The target was the DUF4365 domain-containing protein from Prevotellaceae, possibly a single domain of it.

Target sequence: MANNHGQNARLGAIGESYVQMRLMQQGWDAFNANSTYNNYKSVDIICLRPEDAKIRKPRTALIQVKTTKGKSFPLGFTIDQCLDMDFLKERVIGPWAFIAVDSENDTSTFRCYVLTRNQVIELAYKAHDWYKNMWKRDKDIKGTSVAALNEVWLYGEIKKCEGTTPQHPAFVNPLKGAQTKEAWENIWTE

Starting binder sequence: MTKEEIAKVVEKYKKMSPSTLSKIAKKQFVKADKGDADAHTRLVKVLKVLQEKSNKKKLEGDLSVSNKYTKVLKDLAEEAKKILKK

This is the structural model for those sequences.
Amino acid sequence: MANNHGQNARLGAIGESYVQMRLMQQGWDAFNANSTYNNYKSVDIICLRPEDAKIRKPRTALIQVKTTKGKSFPLGFTIDQCLDMDFLKERVIGPWAFIAVDSENDTSTFRCYVLTRNQVIELAYKAHDWYKNMWKRDKDIKGTSVAALNEVWLYGEIKKCEGTTPQHPAFVNPLKGAQTKEAWENIWTE
Amino acid sequence: MTKEEIAKVVEKYKKMSPSTLSKIAKKQFVKADKGDADAHTRLVKVLKVLQEKSNKKKLEGDLSVSNKYTKVLKDLAEEAKKILKK
């Protein structure tokens, strides 16, 4: 009965529920703005943090959630859009949570990476700048193609392209080893 | 805000329409973004009331009405995007 859009909407809802739960476990209030299938394409979670020992005034955050069953996360942008810094600053207005759901038998595991707004913007730009340049001698990469981030780029470690050569330069990860795995405090940093 | 003040506000919100709750949420968001702690508390409570009303209608099978409450959350998120783009 469910088509690919229905199955993708369910996966998105699962990721949003995971993020909401984890934010509540931090002691914050979290509200899902996309509580139905066929989600609206805006901010997914509104998070509210009262004044506490670590912060001196209440904070709000608007969180985008991206969920995948695979090893990469489609961003909802084209490669050309990721190469347009004004576009990125317009469309990325807050932190993003990336959820990889790995289901086997009756169990699921969730790998979650929380990036600040600036980390999302810089990674989206630099990864796709690298990707387009990596292939420019071998094939023409269409700027209209869907942009995605590989999960390994979200670790904050430098990952080199396999068989790095003058034609396939290594990707220098702009996150520079920053902690992102289950790093929920990142939602309060720009 | 005192506990008594909060309880009175929550009871008022429970009686309000989606459109009235939307106006309140947007107003309190702007104030909370500027650091107003009472507005932040009011925002938390209006969002909780919206969530409760949406869940109740969903459990009753009235998805159309449930979506009216969810739409307030979506509209707030869109308004907040405009505020944060400064």

All structures were computed, and each reported effect rests on a model's assessment of the interface, not on measurement.

## Design 1: A37->D

A37->D, in binder helix 3, was predicted to improve binding greatly. The alanine had only grazed target P58. The aspartate lay against R56 in the same target loop and formed salt bridges with it and with target R59. Nearby, binder T41 and K45 picked up target E51, while binder H40 shifted its packing from target R49 and P58 to R59. The gain probably came from engaging a basic stretch that alanine was too short to use. This design became the parent.

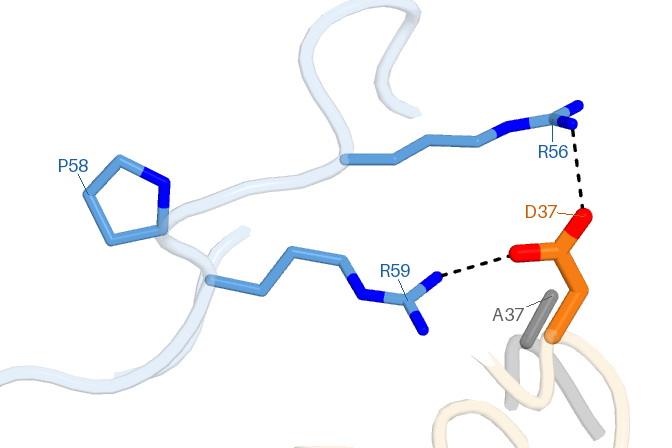
A37->D beside target R56, P58 and R59, with the old side chain in gray, the new one in orange and target residues in blue. Throughout, dashed lines are the polar contacts of just the one model drawn; only those that persist from model to model count as bonds in the text.

## Design 2: V44->R

With V44->R in helix 3, the binder was less likely to bind, by the model. The valine had rested on target L48. The arginine kept that contact, reached target P50 and formed salt bridges with target D29 and E51. However, binder D37 lost target R56, and binder K45 lost its bridge to target E51. The long cationic side chain may have gained its ion pairs at the expense of existing ones. The parent was kept.

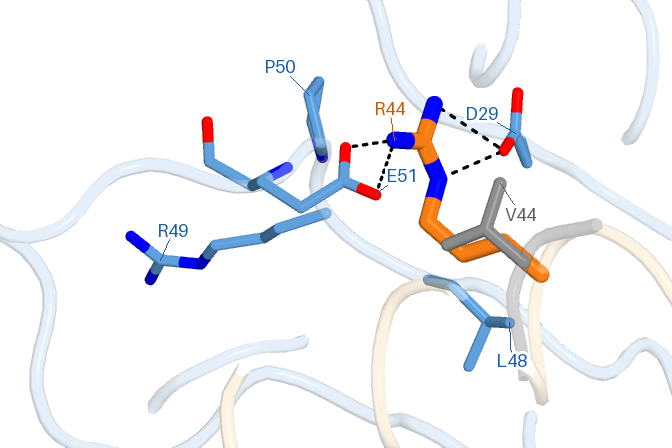
V44->R with target D29, L48, R49, P50 and E51.

## Design 3: T41->H

The helix 3 mutation T41->H came out behind the parent in the prediction. Threonine and histidine both sat against target E51, and no other contact changed. The ring may have fitted less comfortably than the compact threonine, but the contacts did not explain the loss. T41 stayed.

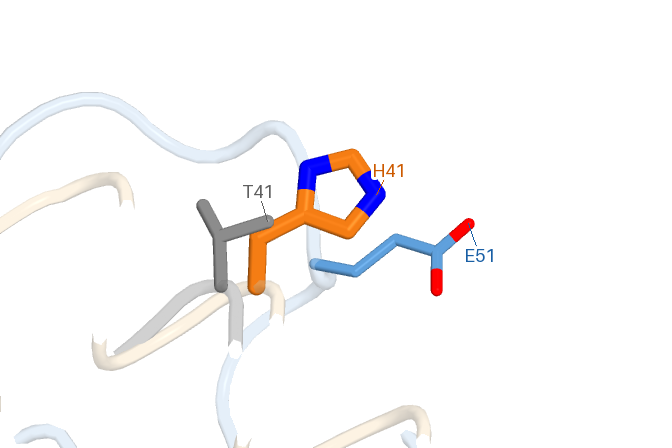
T41->H next to target E51.

## Design 4: V30->K and H40->Q

Together, V30->K in helix 2 and H40->Q in helix 3 were predicted to impair binding. Binder position 30 had no consistent contact with the target in either form. At position 40, glutamine preserved the hydrogen bond to the backbone of target R49 and the contact with target R59, but gave up the histidine's packing against target L48. Binder D37 also parted from target R56. Glutamine can mimic histidine's hydrogen bonding but lacks its flat ring, which may have mattered, although neither mutation was tested alone. Both were dropped.

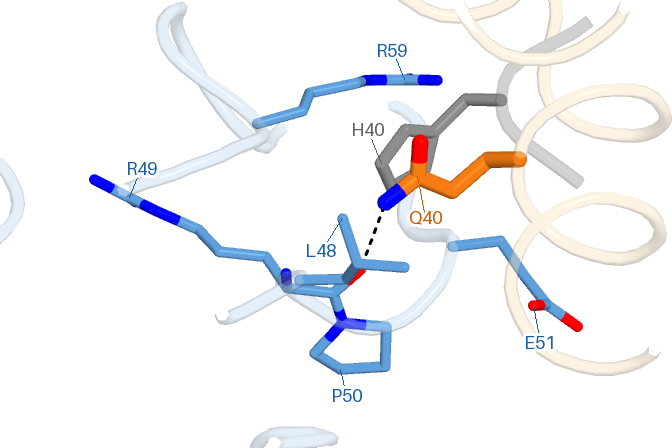
H40->Q among target L48, R49, P50, E51 and R59.

## Design 5: K74->R and K85->L

The helix 4 pair K74->R and K85->L came out ahead in the prediction. Binder K74 had only brushed target A33, N38 and Y40. The arginine, whose guanidinium group can donate hydrogen bonds in several directions, bonded to target N34 and the backbones of target A33 and V43, and leaned on target K41. Binder K85 had been in marginal contact with target E90 and I93, whereas leucine settled against I93, a natural hydrophobic partner. Either mutation or both could have supplied the gain, and both were carried into the new parent.

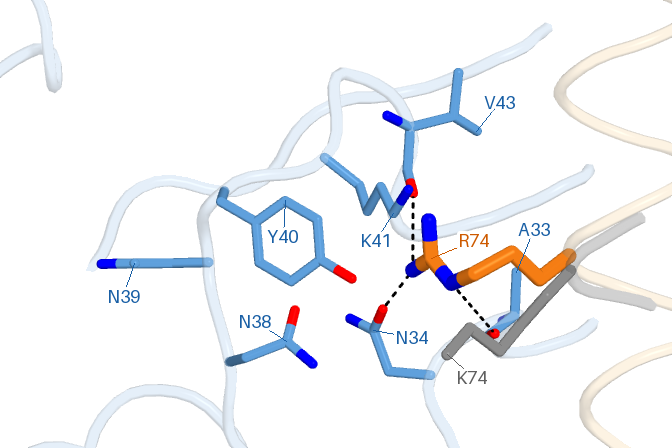
K74->R with target A33, N34, N38, Y40, K41 and V43.

## Design 6: K81->L

By the model, K81->L in helix 4 made the design far less likely to bind. The lysine had lain against target I93 while hydrogen bonding to target S42. Leucine retained only the I93 contact. Farther away, binder D37 lost its salt bridge to target R56, and the backbone of binder D33 gained a hydrogen bond to target K57. The site seemed to prefer a long aliphatic chain with a polar tip, though these modest changes did not fully account for so large a drop. The parent kept K81.

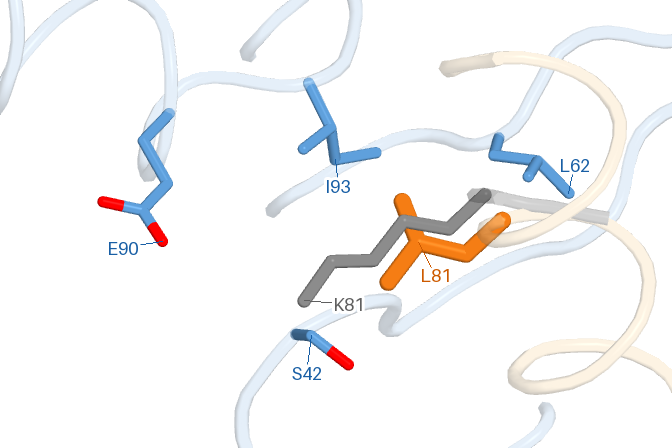
K81->L with target S42, L62, E90 and I93.

## Design 7: L84->H

L84->H, near the end of helix 4, was predicted to impair binding. The leucine had been seated on L62 in a target strand. Histidine left it for target I93, touching that residue and hydrogen bonding to its backbone. Elsewhere, target E51 exchanged its contact with binder T41 for one with binder H40. The new polar bond apparently did not repay the loss of hydrophobic contact with target L62, and the mutation was discarded.

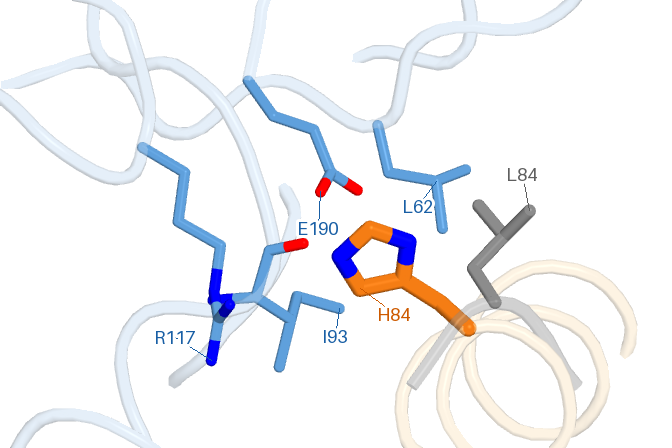
L84->H with target L62, I93, R117 and E190.

## Design 8: D37->A and Q51->R

Combining D37->A and Q51->R, both in helix 3, put the design far behind in the prediction. Restoring alanine at position 37 removed the salt bridges to target R56 and R59 and left a contact with target P58. The backbone of binder A32 also lost its hydrogen bond to target R59. At position 51, arginine stayed against target F31 but lacked the glutamine's hydrogen bond to target Q20. Design 1 suggested that the reversion explained much of the loss, while the share due to Q51->R remained unknown. Neither was kept.

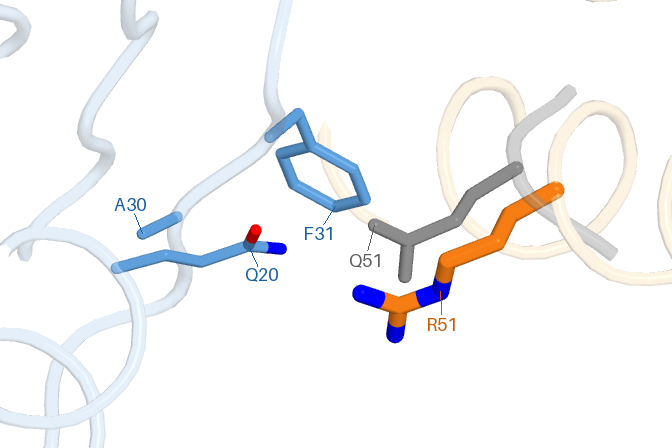
Q51->R near target Q20, A30 and F31.

## Design 9: A32->Q

The binder carrying A32->Q in helix 2 was less likely to bind than the parent, by the model. The alanine had hydrogen bonded to target R59 through its backbone. Glutamine instead lay along R59 and bonded to target T60. Binder D37 lost its bridge to target R56 and came close to target E51, a like charge, while binder V44 lost target L48. The larger side chain probably unsettled the neighboring contacts. A32 was retained.

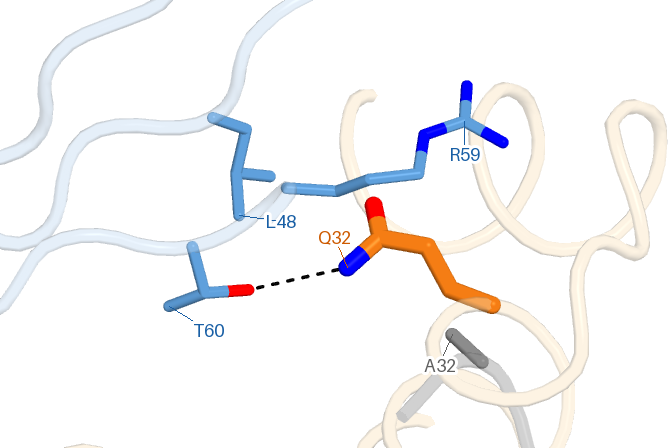
A32->Q with target L48, R59 and T60.

## Design 10: H40->W and L43->Y

H40->W and L43->Y, about a turn apart in helix 3, were predicted to impair binding severely. Both aromatic residues still touched target L48, but tryptophan lacked the histidine's hydrogen bond to the backbone of target R49 and met target P58 in place of R59. The binder shifted on the target: its F29 left target T60, its A32 lost target R59, and its D37 lost the bridge to target R56 and approached the acidic target E51. The surface around target L48 seemed unable to accommodate the combined bulk, though the blame could not be divided. The parent was unchanged.

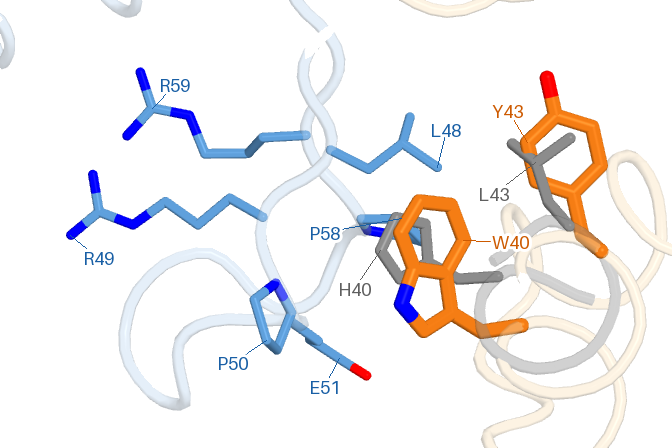
H40->W and L43->Y with target L48, R49, P50, E51, P58 and R59.

## Design 11: D37->W

D37->W in helix 3 made the design more likely to bind, by the model. The aspartate's salt bridges to target R56 and R59 disappeared, and the indole spread across target P50, E51, I55, K57 and P58. Binder A32 and H40 moved from target R59 to P58, and the backbone of binder D33 bonded to target K57. Proline rings and isoleucine offer good surfaces for an aromatic side chain, so broad packing against these loops plausibly outweighed the lost ion pairs. Negative charge was evidently only one way to engage this region. This design became the parent.

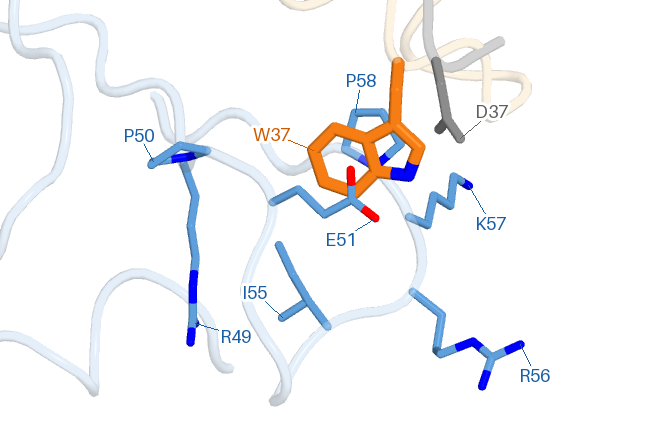
D37->W with target P50, E51, I55, R56, K57 and P58.

## Design 12: Q51->M

Q51->M in helix 3 came out about level with the parent in the prediction. Glutamine had hydrogen bonded to target Q20 and rested on target F31, whereas methionine only skimmed target F31, N32 and S35. The glutamine's contacts therefore seemed to add little on balance, as is common when water can replace a hydrogen bond. The mutation was not adopted.

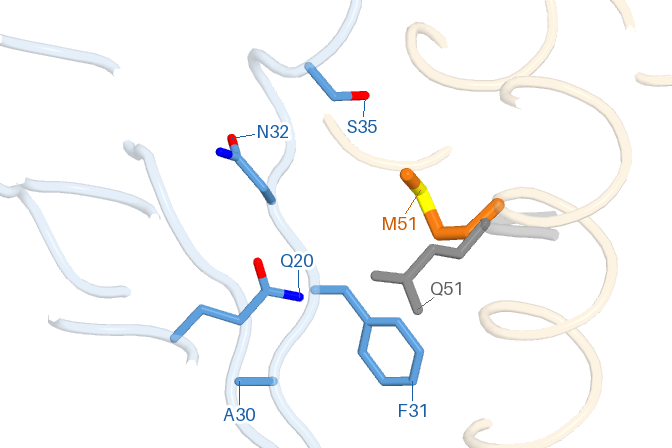
Q51->M with target Q20, F31, N32 and S35.

## Design 13: F29->L and D33->E

With F29->L and D33->E in helix 2, the design fell behind in the prediction. Leucine touched target T60, as phenylalanine had. Glutamate hydrogen bonded to T60, replacing the bond from the backbone of binder D33 to target K57. Across the interface, binder K58 lost its bond to the backbone of target S35, and binder R74 and E78 lost contacts with target Y40. The smaller side chain at 29 or the redirected bond at 33 may have disturbed the fit, but their effects were not separated. Both were dropped.

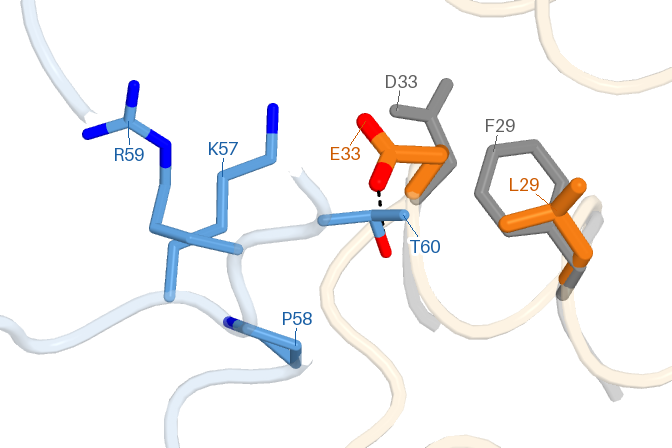
F29->L and D33->E alongside target K57, P58, R59 and T60.

## Design 14: D33->N

D33->N in helix 2 was predicted to leave binding essentially unchanged. The backbone hydrogen bond to target K57 gave way to a glancing contact. Binder K58 also lost its bond to target S35, and binder E78 separated from target Y40. Neither the charge at position 33 nor these contacts appeared essential, which also made the similar losses in design 13 a weak explanation for that result. The parent kept D33.

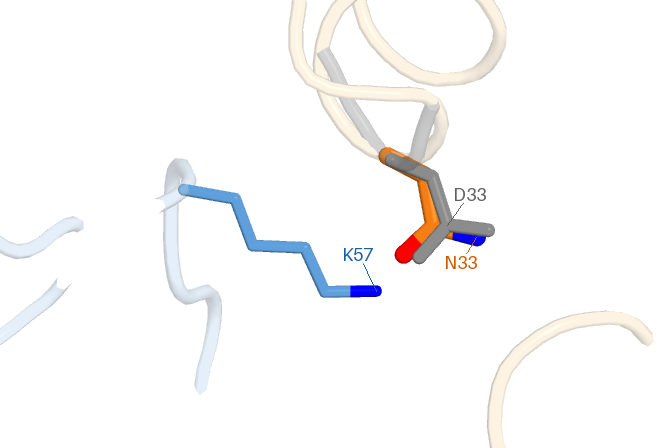
D33->N beside target K57.

## Design 15: T70->K and L84->Y

With T70->K and L84->Y in helix 4, the design was about as likely to bind as the parent, by the model. Threonine had touched target A33 and hydrogen bonded to target T36. Lysine instead bonded to the backbones of target N32 and N34 and lay against target S35. Unlike the earlier histidine, tyrosine at position 84 preserved the contact with target L62, and it added a bond to the backbone of target T60. Binder D33, K58 and E78 lost hydrogen bonds to the target. The mutations may each have been neutral or may have offset one another, and neither was carried forward.

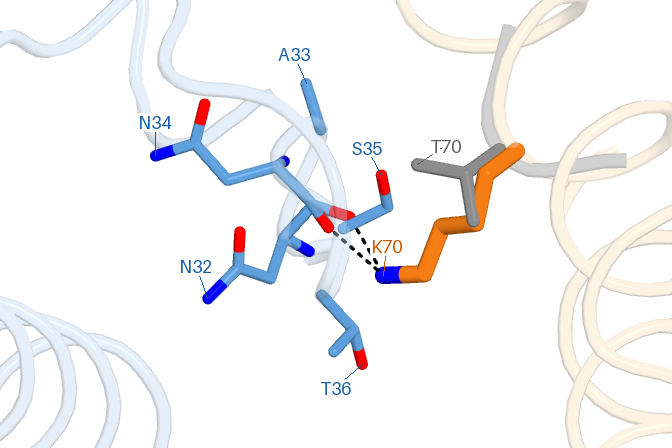
T70->K with target N32, A33, N34, S35 and T36.

## Design 16: V44->N

The prediction put V44->N, in helix 3, roughly even with the parent. Valine had touched target D29 and L48. Asparagine kept L48 and hydrogen bonded to D29. Binder L47 and T70 gained contacts with target L48 and N34, respectively, while binder D33 and K58 lost their hydrogen bonds. Taken with V44->R, this suggested that a compact, uncharged side chain mattered more here than a strictly hydrophobic one. V44 stayed.

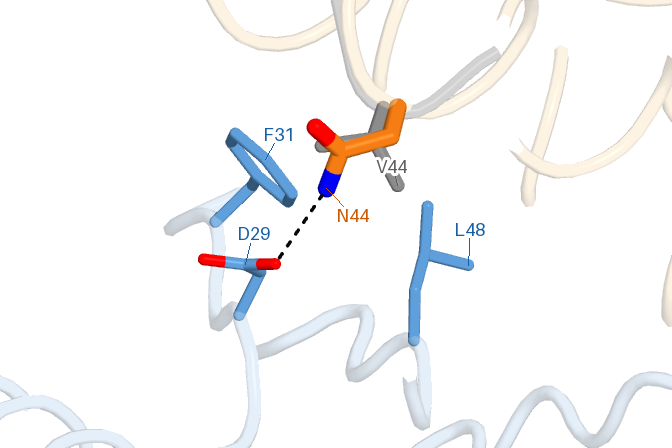
V44->N with target D29, F31 and L48.

## The best design

Design 11 was the best overall. It came out far ahead of the starting binder in the prediction, with a confidently modelled interface. It carried A37->W, reached by way of aspartate, together with K74->R and K85->L.

Final binder sequence: MTKEEIAKVVEKYKKMSPSTLSKIAKKQFVKADKGDWDAHTRLVKVLKVLQEKSNKKKLEGDLSVSNKYTKVLRDLAEEAKKILLK

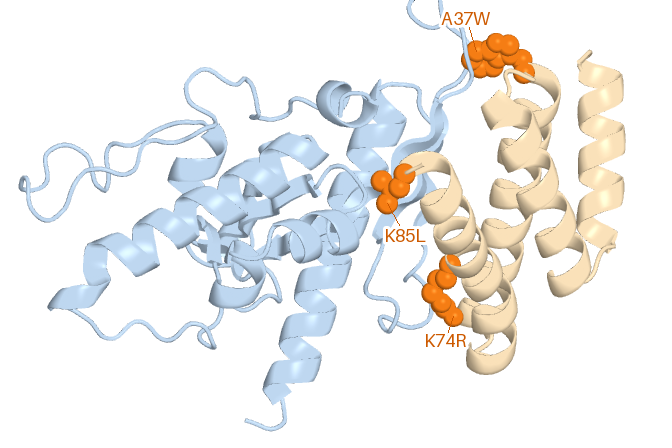
The whole final complex, with the target in pale blue, the binder in pale orange and side chains that differ from the start as orange spheres.

## What the predictions favored

Binder helices 3 and 4 carried most of the interface. The clearest gains came at binder position 37, where the predictions favored a side chain that reached the target stretch from P50 to R59. Aspartate paired with its arginines did far better than alanine, and tryptophan spread over its prolines and I55 did better still.

Around target L48, the predictions favored moderate size: histidine at binder position 40, combining packing with a bond to the backbone of target R49, leucine at 43, and valine or asparagine at 44. Larger residues at binder positions 32, 41 and 44, or at 40 and 43 together, fared worse. Binder L47 and K48 covered target F31, with K48 also pairing with target D29, but neither was varied.

Along helix 4, the preferred binder residues were lysine at 81, a side chain at 84 that kept hydrophobic contact with target L62, and R74 together with L85. In the final complex R74 lay against target A33 and Y40, and L85 against target I93 and R117. The earlier hydrogen bonds of binder R74 and K81 were no longer evident, so their importance was uncertain.

Binder positions 33 and 51 tolerated asparagine and methionine, respectively. The predictions argued against crowding target L48, placing leucine at binder position 81 or histidine at 84, and adding polar contacts that displaced established ones.